The target was the carbohydrate-binding module of the cellulase CelK (UniProt A3DCH1), and the binder was a nanobody.

Target sequence: NDLLYERTFDEGLCFPWHTCEDSGGKCDFAVVDVPGEPGNKAFRLTVIDKGQNKWSVQMRHRGITLEQGHTYTVRFTIWSDKSCRVYAKIGQMGEPYTEYWNNNWNPFNLTPGQKLTVEQNFTMNYPTDDTCEFTFHLGGELAAGTPYYVYLDDVSLYDP

Starting nanobody: QLQLVESGGGLVQPGGSLRLSCEASGFTFSSYAMSWYRQAPGKQRELVAFISSGGSTNYADSVKGRFTISRDNAKNTVYLQMNSLRPEDTAIYYCAKDRGSPYGSEDYWGKGTPVTVSS

A model of the two together, with the target as the first chain:
């Protein structure tokens, strides 16, 4: 079973994916056609101002429950028209903000013209938590020169 | 001090309308996304509507076409226009300021405004 409500964007819908703007960060979003891929749409984030912090610009999906002892598969395709970084994580949306998956605290590098597809597993070793979100941080030192686009597609959080 | 104050809830018959307001203070309102969440008895708080600082909106399927989120940056106010209300819309509705930091800033919620839709 997949824990995400919206995964492909191909029908032009993106709820519950939304953005966060903080500490001077500014962004907006739309669902757009992927050039050269008829019928494929993606969530496009416009990074308008990087703000002060990595978390100042986000795109995120809330409403996630992670069950203790389960092993999940995280998968997504992400790309940008500029060279930038993205810090992806799955964790608590409130205090104490525990991060249950975060690519071992390493941001992903995006190279213009190249889609990055990520697929990783993680096991929920903490007590079951129904306060989780899947979020991508794109602000502060992660950002390229604004404005620019970041695209998310085929995103999944699978519980076999 | 940062405050979000919801108003406009009440009792309404199915098919009726309500307009919720949330007045914000203590931060630069125009620089932040705002959301409405709701929590029905025995259920988790759920996102209902979202509006970015630039005005882009997103809605839960259960309310799309019936609810409209809007903002007035000159009045530091976000609104939720709720039309064609149904009994399943009964909940406490919370205005939320977009959370900034996963480690520092707290989510800022209002105290909520109750909405009851009863036949």
């Amino acid at each position: 079973n997949d824990l995400l409500y919206e995964r492909t964007f191909d029908e032009g819908l993106c709820f519950p994916w939304h953005t966060c703007e903080d500490s001077g960060g500014k962004c907006d979003f739309a669902v757009v056609d992927v050039p050269g891929e008829p019928g494929n749409k993606a969530f496009r984030l416009t990074v308008i101002d990087k703000g002060q912090n990595k978390w100042s610009v986000q795109m995120r999906h809330r409403g996630i429950t992670l069950e203790q002892g389960h092993t999940y598969t995280v998968r997504f395709t992400i790309w940008s028209d500029k060279s930038c970084r993205v810090y992806a994580k799955i964790g608590q949306m409130g205090e104490p903000y525990t991060e249950y998956w975060n690519n071992n605290w390493n941001p992903f590098n995006l190279t213009p013209g190249q889609k990055l597809t990520v697929e990783q597993n993680f096991t929920m070793n903490y007590p079951t938590d129904d306060t989780c979100e899947f979020t991508f941080h794109l602000g502060g030192e992660l950002a390229a020169g604004t404005p620019y686009y970041v695209y998310l597609d085929d995103v999944s959080l699978y519980d076999p | 001090q940062l405050q979000l104050v919801e108003s406009g809830g009440g009792l309404v018959q199915p098919g009726g309308s309500l307009r919720l307001s949330c007045e914000a203070s203590g931060f630069t309102f125009s620089s932040y996304a705002m959301s409405w969440y709701r929590q029905a008895p025995g259920k988790q708080r759920e996102l209902v509507a979202f509006i970015s600082s630039g005005g882009s909106t997103n809605y839960a399927d259960s309310v799309k076409g019936r609810f409209t989120i809007s903002r007035d940056n000159a009045k530091n106010t976000v609104y939720l226009q709720m039309n064609s209300l149904r009994p399943e819309d009964t909940a406490i509705y919370y205005c939320a300021k977009d959370r900034g930091s996963p480690y520092g800033s707290e989510d800022y919620w209002g105290k909520g405004t109750p909405v009851t839709v009863s036949s």

The target site combined aromatic side chains (Phe15, Phe29, Trp55, Tyr97) with acidic ones (Glu21, Asp22, Asp28) and the basic Arg60 and Arg62. The nanobody's CDR2 loop lay against target Glu21, Asp28 and Phe29, while CDR3 reached Trp55, Arg60 and Tyr97. Residues are numbered sequentially along each chain, not by an antibody scheme. Every structure and binding effect described here was computed, not measured.

## Round 1: Positions 35, 101 and 103

Changing binder Ser35 to Gly, Ser101 to Tyr and Tyr103 to His was predicted to be deleterious. Ser101 had rested against target Trp55 and Tyr103 against target Tyr97, while Ser35 had no steady partner. The variant could not be placed reliably, leaving the cause unresolved.

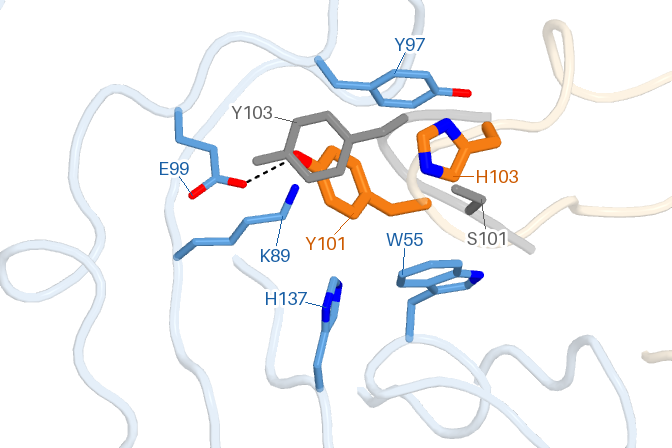
Binder Ser101 to Tyr and Tyr103 to His near target Trp55 and Tyr97, with old side chains gray, new ones orange and target residues blue. In every panel, a dashed line is a polar contact in that particular model; the text counts only contacts that most of the models share.

## Round 2: Positions 35 and 103

A binder with Ser35 to Gly and Tyr103 to Trp scored below the starting design. No dependable model showed whether tryptophan kept the contact with target Tyr97. The glycine, shared with round 1, may have loosened the nanobody's fold, but it was never tested alone.

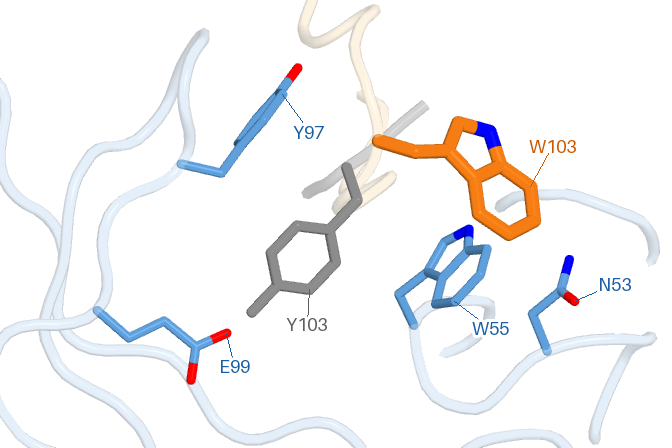
Binder Tyr103 to Trp, with target Trp55 and Tyr97.

## Round 3: Positions 33, 58, 101, 103 and 105

The binder replacements Ala33 to Ser, Asn58 to Thr, Ser101 to Thr, Tyr103 to Trp and Ser105 to Ile were predicted to be highly beneficial, and all entered the current lead.

Where alanine had only grazed the target, the Ser33 hydroxyl hydrogen-bonded to target Glu21. Ile105 kept the backbone bond to target Tyr97 and added packing against Cys20, Asp22 and Trp55. Thr58 bonded to the target backbone at Phe15 instead of Trp17, still touching Phe29. Trp103 preserved the aromatic contact with target Tyr97, while Thr101 drew back from target Trp55. The added bond and fuller packing plausibly helped, although no single replacement could be credited.

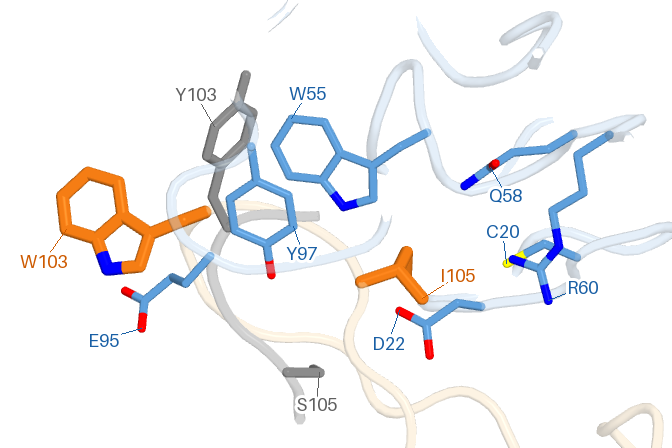
Binder Ser105 to Ile and Tyr103 to Trp, with target Cys20, Trp55 and Tyr97 and the old binder overlaid on the new pose.

## Round 4: Positions 53, 56, 57, 58 and 106

Together, binder Ser53 to Tyr, Ser56 to Arg, Thr57 to Ile, Thr58 to Leu and Glu106 to Phe were predicted to destabilize the complex severely. Ser53, Ser56 and Thr58 had hydrogen-bonded to target Glu21, Asp28 and the Phe15 backbone, respectively. Larger side chains probably disrupted this close polar fit, though the new arrangement was uncertain.

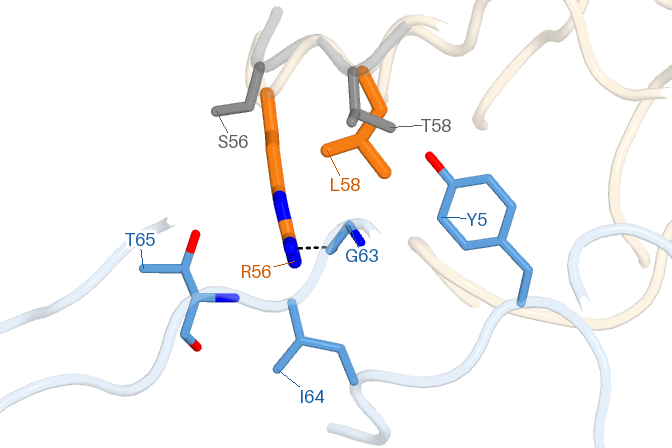
Binder Thr58 to Leu and Ser56 to Arg, with target Tyr5 and Ile64 and the old binder overlaid on the new pose.

## Round 5: Positions 31, 55, 100, 105 and 107

With Ser31 to Asp, Gly55 to Asp, Gly100 to Ser, Ile105 to Thr and Asp107 to Glu, the nanobody was expected to be a stronger binder and became the current lead.

Gly100 had bonded to target Asp22 through its backbone, whereas Ser100 hydrogen-bonded to both target Asp22 and Ser23. Thr105, branched like isoleucine but polar, gave up packing against target Trp55 and gained a bond to Gln58. The longer Glu107 kept the salt bridge to target Arg62 and also lay against it. Binder Asp31 and Asp55 made little or no contact, suggesting that the gain arose in CDR3.

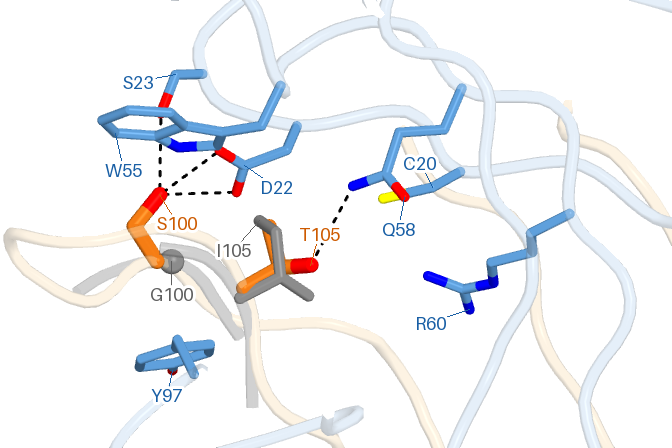
Binder Ile105 to Thr and Gly100 to Ser, with target Asp22, Ser23 and Gln58.

## Round 6: Positions 57 and 100

Binder Thr57 to Tyr and Ser100 to His scored far below the current lead. Position 57 still only brushed target Phe29. His100 engaged target Asp22 and Trp55 but lost Ser23, and binder Leu47, Ser52 and Thr58 lost contacts elsewhere. The larger rings may have shifted the nanobody, favoring CDR3 at the expense of CDR2.

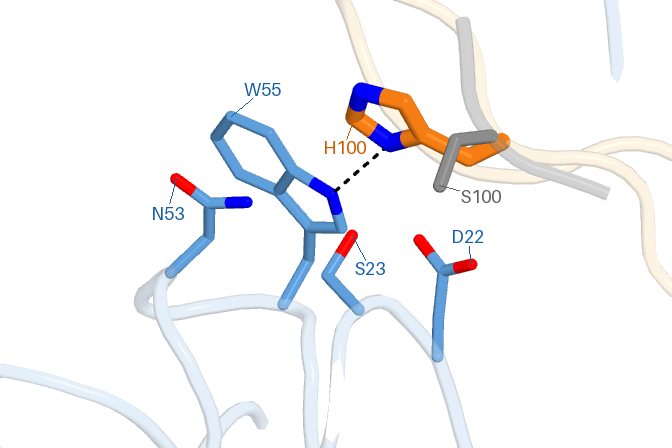
Binder Ser100 to His, with target Asp22, Ser23 and Trp55.

## Round 7: Positions 35, 50 and 55

The combination of binder Ser35 to Gly, Phe50 to Trp and Asp55 to Gly was predicted to be strongly deleterious. Phe50 had nestled against target His18, Thr19 and Phe29. Tryptophan retained His18 and bonded to the Thr19 backbone but lost Phe29, so its larger ring perhaps fitted poorly. Neither glycine made steady contact, although both could have acted indirectly.

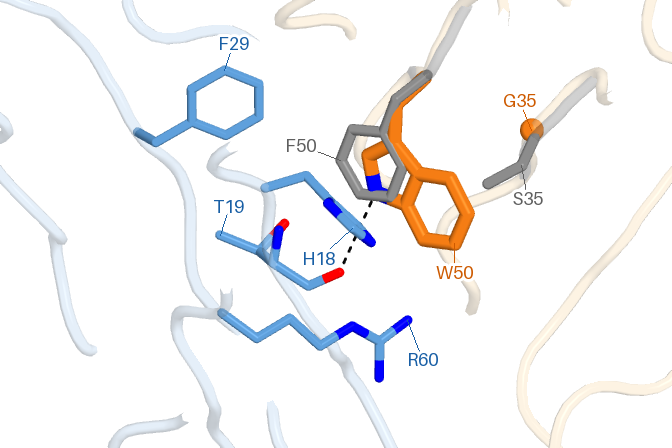
Binder Phe50 to Trp and Ser35 to Gly, with target His18, Thr19 and Phe29.

## Round 8: Positions 56 and 98

After Ser56 to Asn and Asp98 to Arg, the nanobody was expected to be a much weaker binder. Ser56 had bonded to target Asp28, and Asp98 had formed a salt bridge with target Arg60. No trustworthy pose emerged, but reversing the charge likely turned that attraction into repulsion.

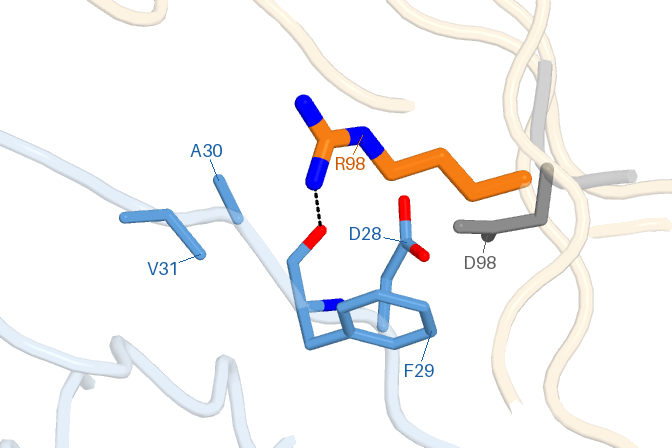
Binder Asp98 to Arg, with target Asp28 and Phe29 and the old binder overlaid on the new pose.

## Round 9: Positions 55 and 99

Binder Asp55 to Gly and Arg99 to Thr were predicted to destabilize the complex. Position 55 remained without a partner and position 99 still skimmed target Asp22, so their own contacts offered no explanation. Losses elsewhere, including the bond from binder Thr105 to target Tyr97, suggested that Arg99 might support the shape of CDR3.

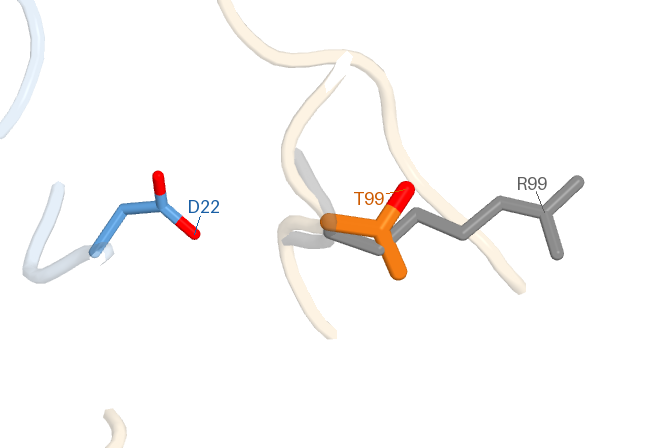
Binder Arg99 to Thr, with target Asp22.

## Round 10: Positions 55 and 100

Pairing binder Asp55 to Gly with Ser100 to Thr gave a design that scored below the current lead. Threonine kept the bonds to target Asp22 and Ser23, but binder Gly104 lost its bond to target Trp55, and binder Thr105 its packing against target Cys20. The extra methyl group may have nudged the loop aside.

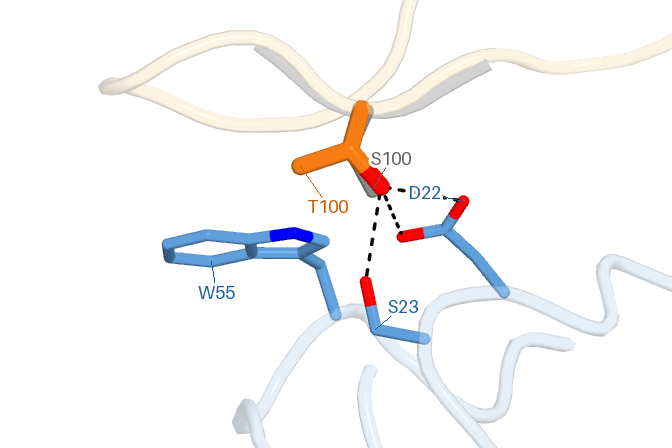
Binder Ser100 to Thr, with target Asp22, Ser23 and Trp55.

## Round 11: Positions 54 and 55

Binder Gly54 to Ser and Asp55 to Gly scored slightly above the current lead, and both were kept. Ser54 settled against target Asp28, which glycine had scarcely reached, although binder Ser56 lost its bond to the target Phe29 backbone. Position 55 still had no steady contact, so the new packing may explain the small gain.

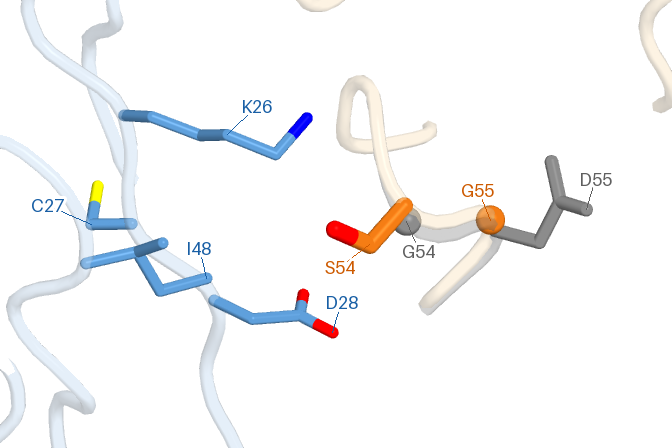
Binder Gly54 to Ser and Asp55 to Gly, with target Lys26 and Asp28.

## Round 12: Positions 33, 57 and 102

Changing binder Ser33 to Asn, Thr57 to Leu and Pro102 to Asp was predicted to be highly deleterious. Of these, only Ser33 had made a firm contact, with target Glu21, and the variant's placement was unreliable. Asparagine may have been too large for that bond, or losing proline may have loosened CDR3.

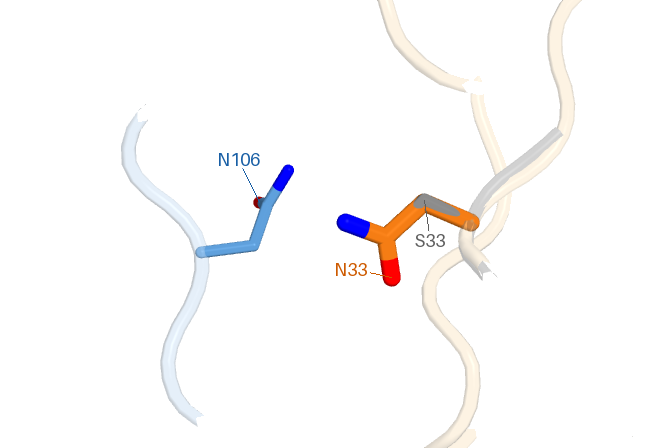
Binder Ser33 to Asn, with target Asn106 and the old binder overlaid on the new pose.

## Round 13: Positions 54 and 100

A nanobody carrying Ser54 to Arg and Ser100 to Asn was expected to be a far weaker binder. Ser54 had touched target Asp28, and Ser100 had by then bonded to target Asp22, Ser23 and Trp55. The new contacts were uncertain, but the result agreed with rounds 6 and 10 in suggesting limited room at position 100.

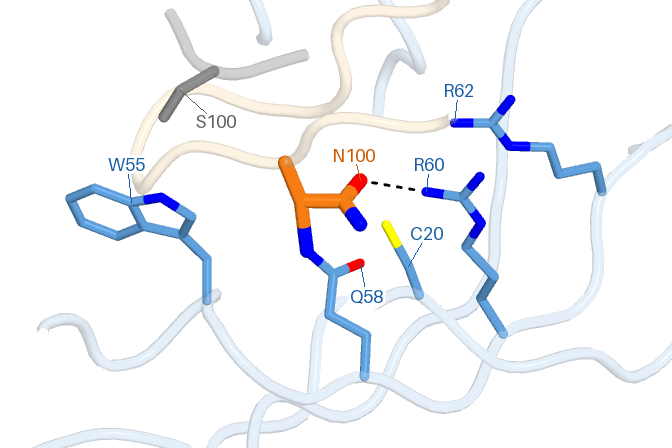
Binder Ser100 to Asn, with target Trp55 and Arg60 and the old binder overlaid on the new pose.

## Round 14: Position 35

Alone, binder Ser35 to Tyr was predicted to be neutral and was not kept. Unlike serine, tyrosine reached the target, touching His18 and hydrogen-bonding to Arg60. Binder Gln44, Leu47 and Thr105 lost contacts, however, which apparently cancelled the gain.

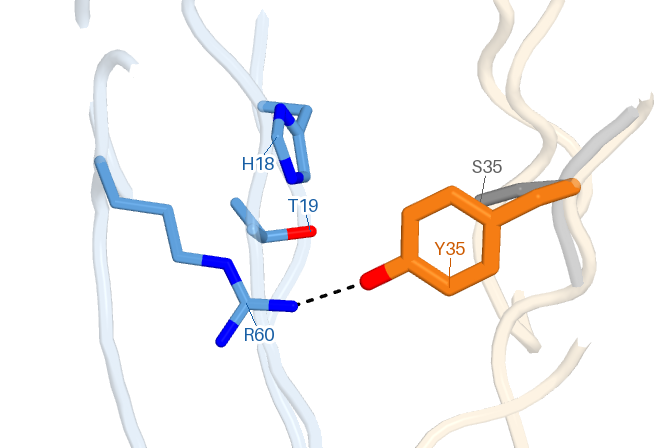
Binder Ser35 to Tyr, with target His18 and Arg60.

## Round 15: Position 104

The single binder replacement Gly104 to Trp was predicted to destabilize the complex greatly. The glycine backbone had hydrogen-bonded to target Trp55, and the variant yielded no credible pose. The loop probably needed glycine's small size or unusual backbone angles to approach so closely.

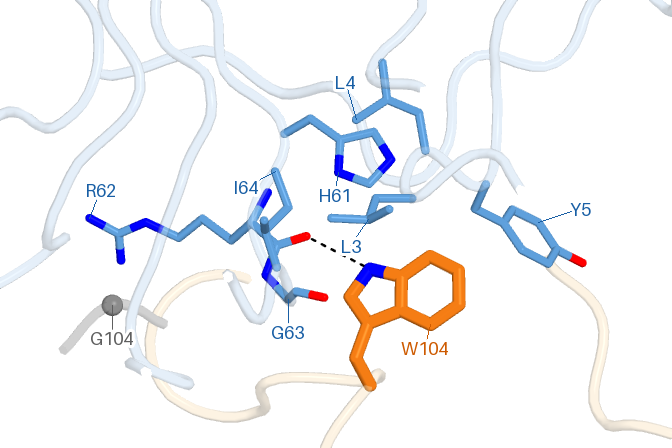
Binder Gly104 to Trp, with target Tyr5 and Arg62 and the old binder overlaid on the new pose.

## What the predictions favor

The best design came from round 11 and was expected to be a far stronger binder than the starting nanobody, with a confidently modelled interface.

Final sequence: QLQLVESGGGLVQPGGSLRLSCEASGFTFSDYSMSWYRQAPGKQRELVAFISSSGSTTYADSVKGRFTISRDNAKNTVYLQMNSLRPEDTAIYYCAKDRSTPWGTEEYWGKGTPVTVSS

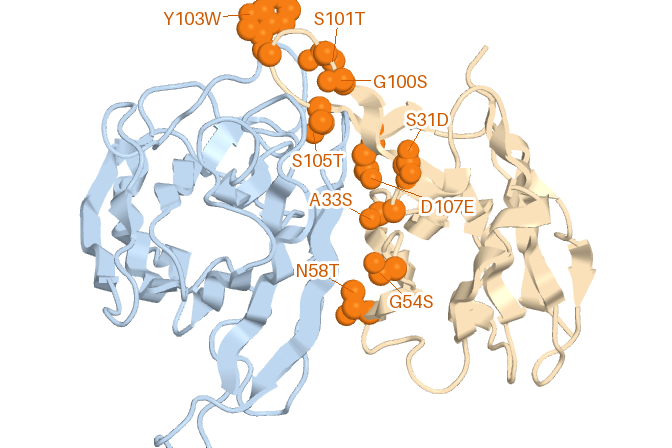
The final complex, with the target pale blue, the binder pale orange and side chains that differ from the start as orange spheres.

The predictions favor small hydroxyl side chains facing the target's acids: binder Ser33 and Ser53 at Glu21, Ser52, Ser54 and Ser56 at Asp28, and Ser100 at Asp22. Threonine suits binder positions 58 and 105, where it both packs and hydrogen-bonds. Aromatic patches pair with rings, binder Phe50 with target His18 and Phe29, and binder Trp103 with target Tyr97. Acids at binder positions 98 and 107 complement target Arg60 and Arg62.

The clearest thing to avoid is bulk at binder Gly104. Grouped replacements also argue, less directly, against enlarging binder Ser100, Phe50 or the small CDR2 contact residues, and against a positive charge at position 98 or glycine at position 35.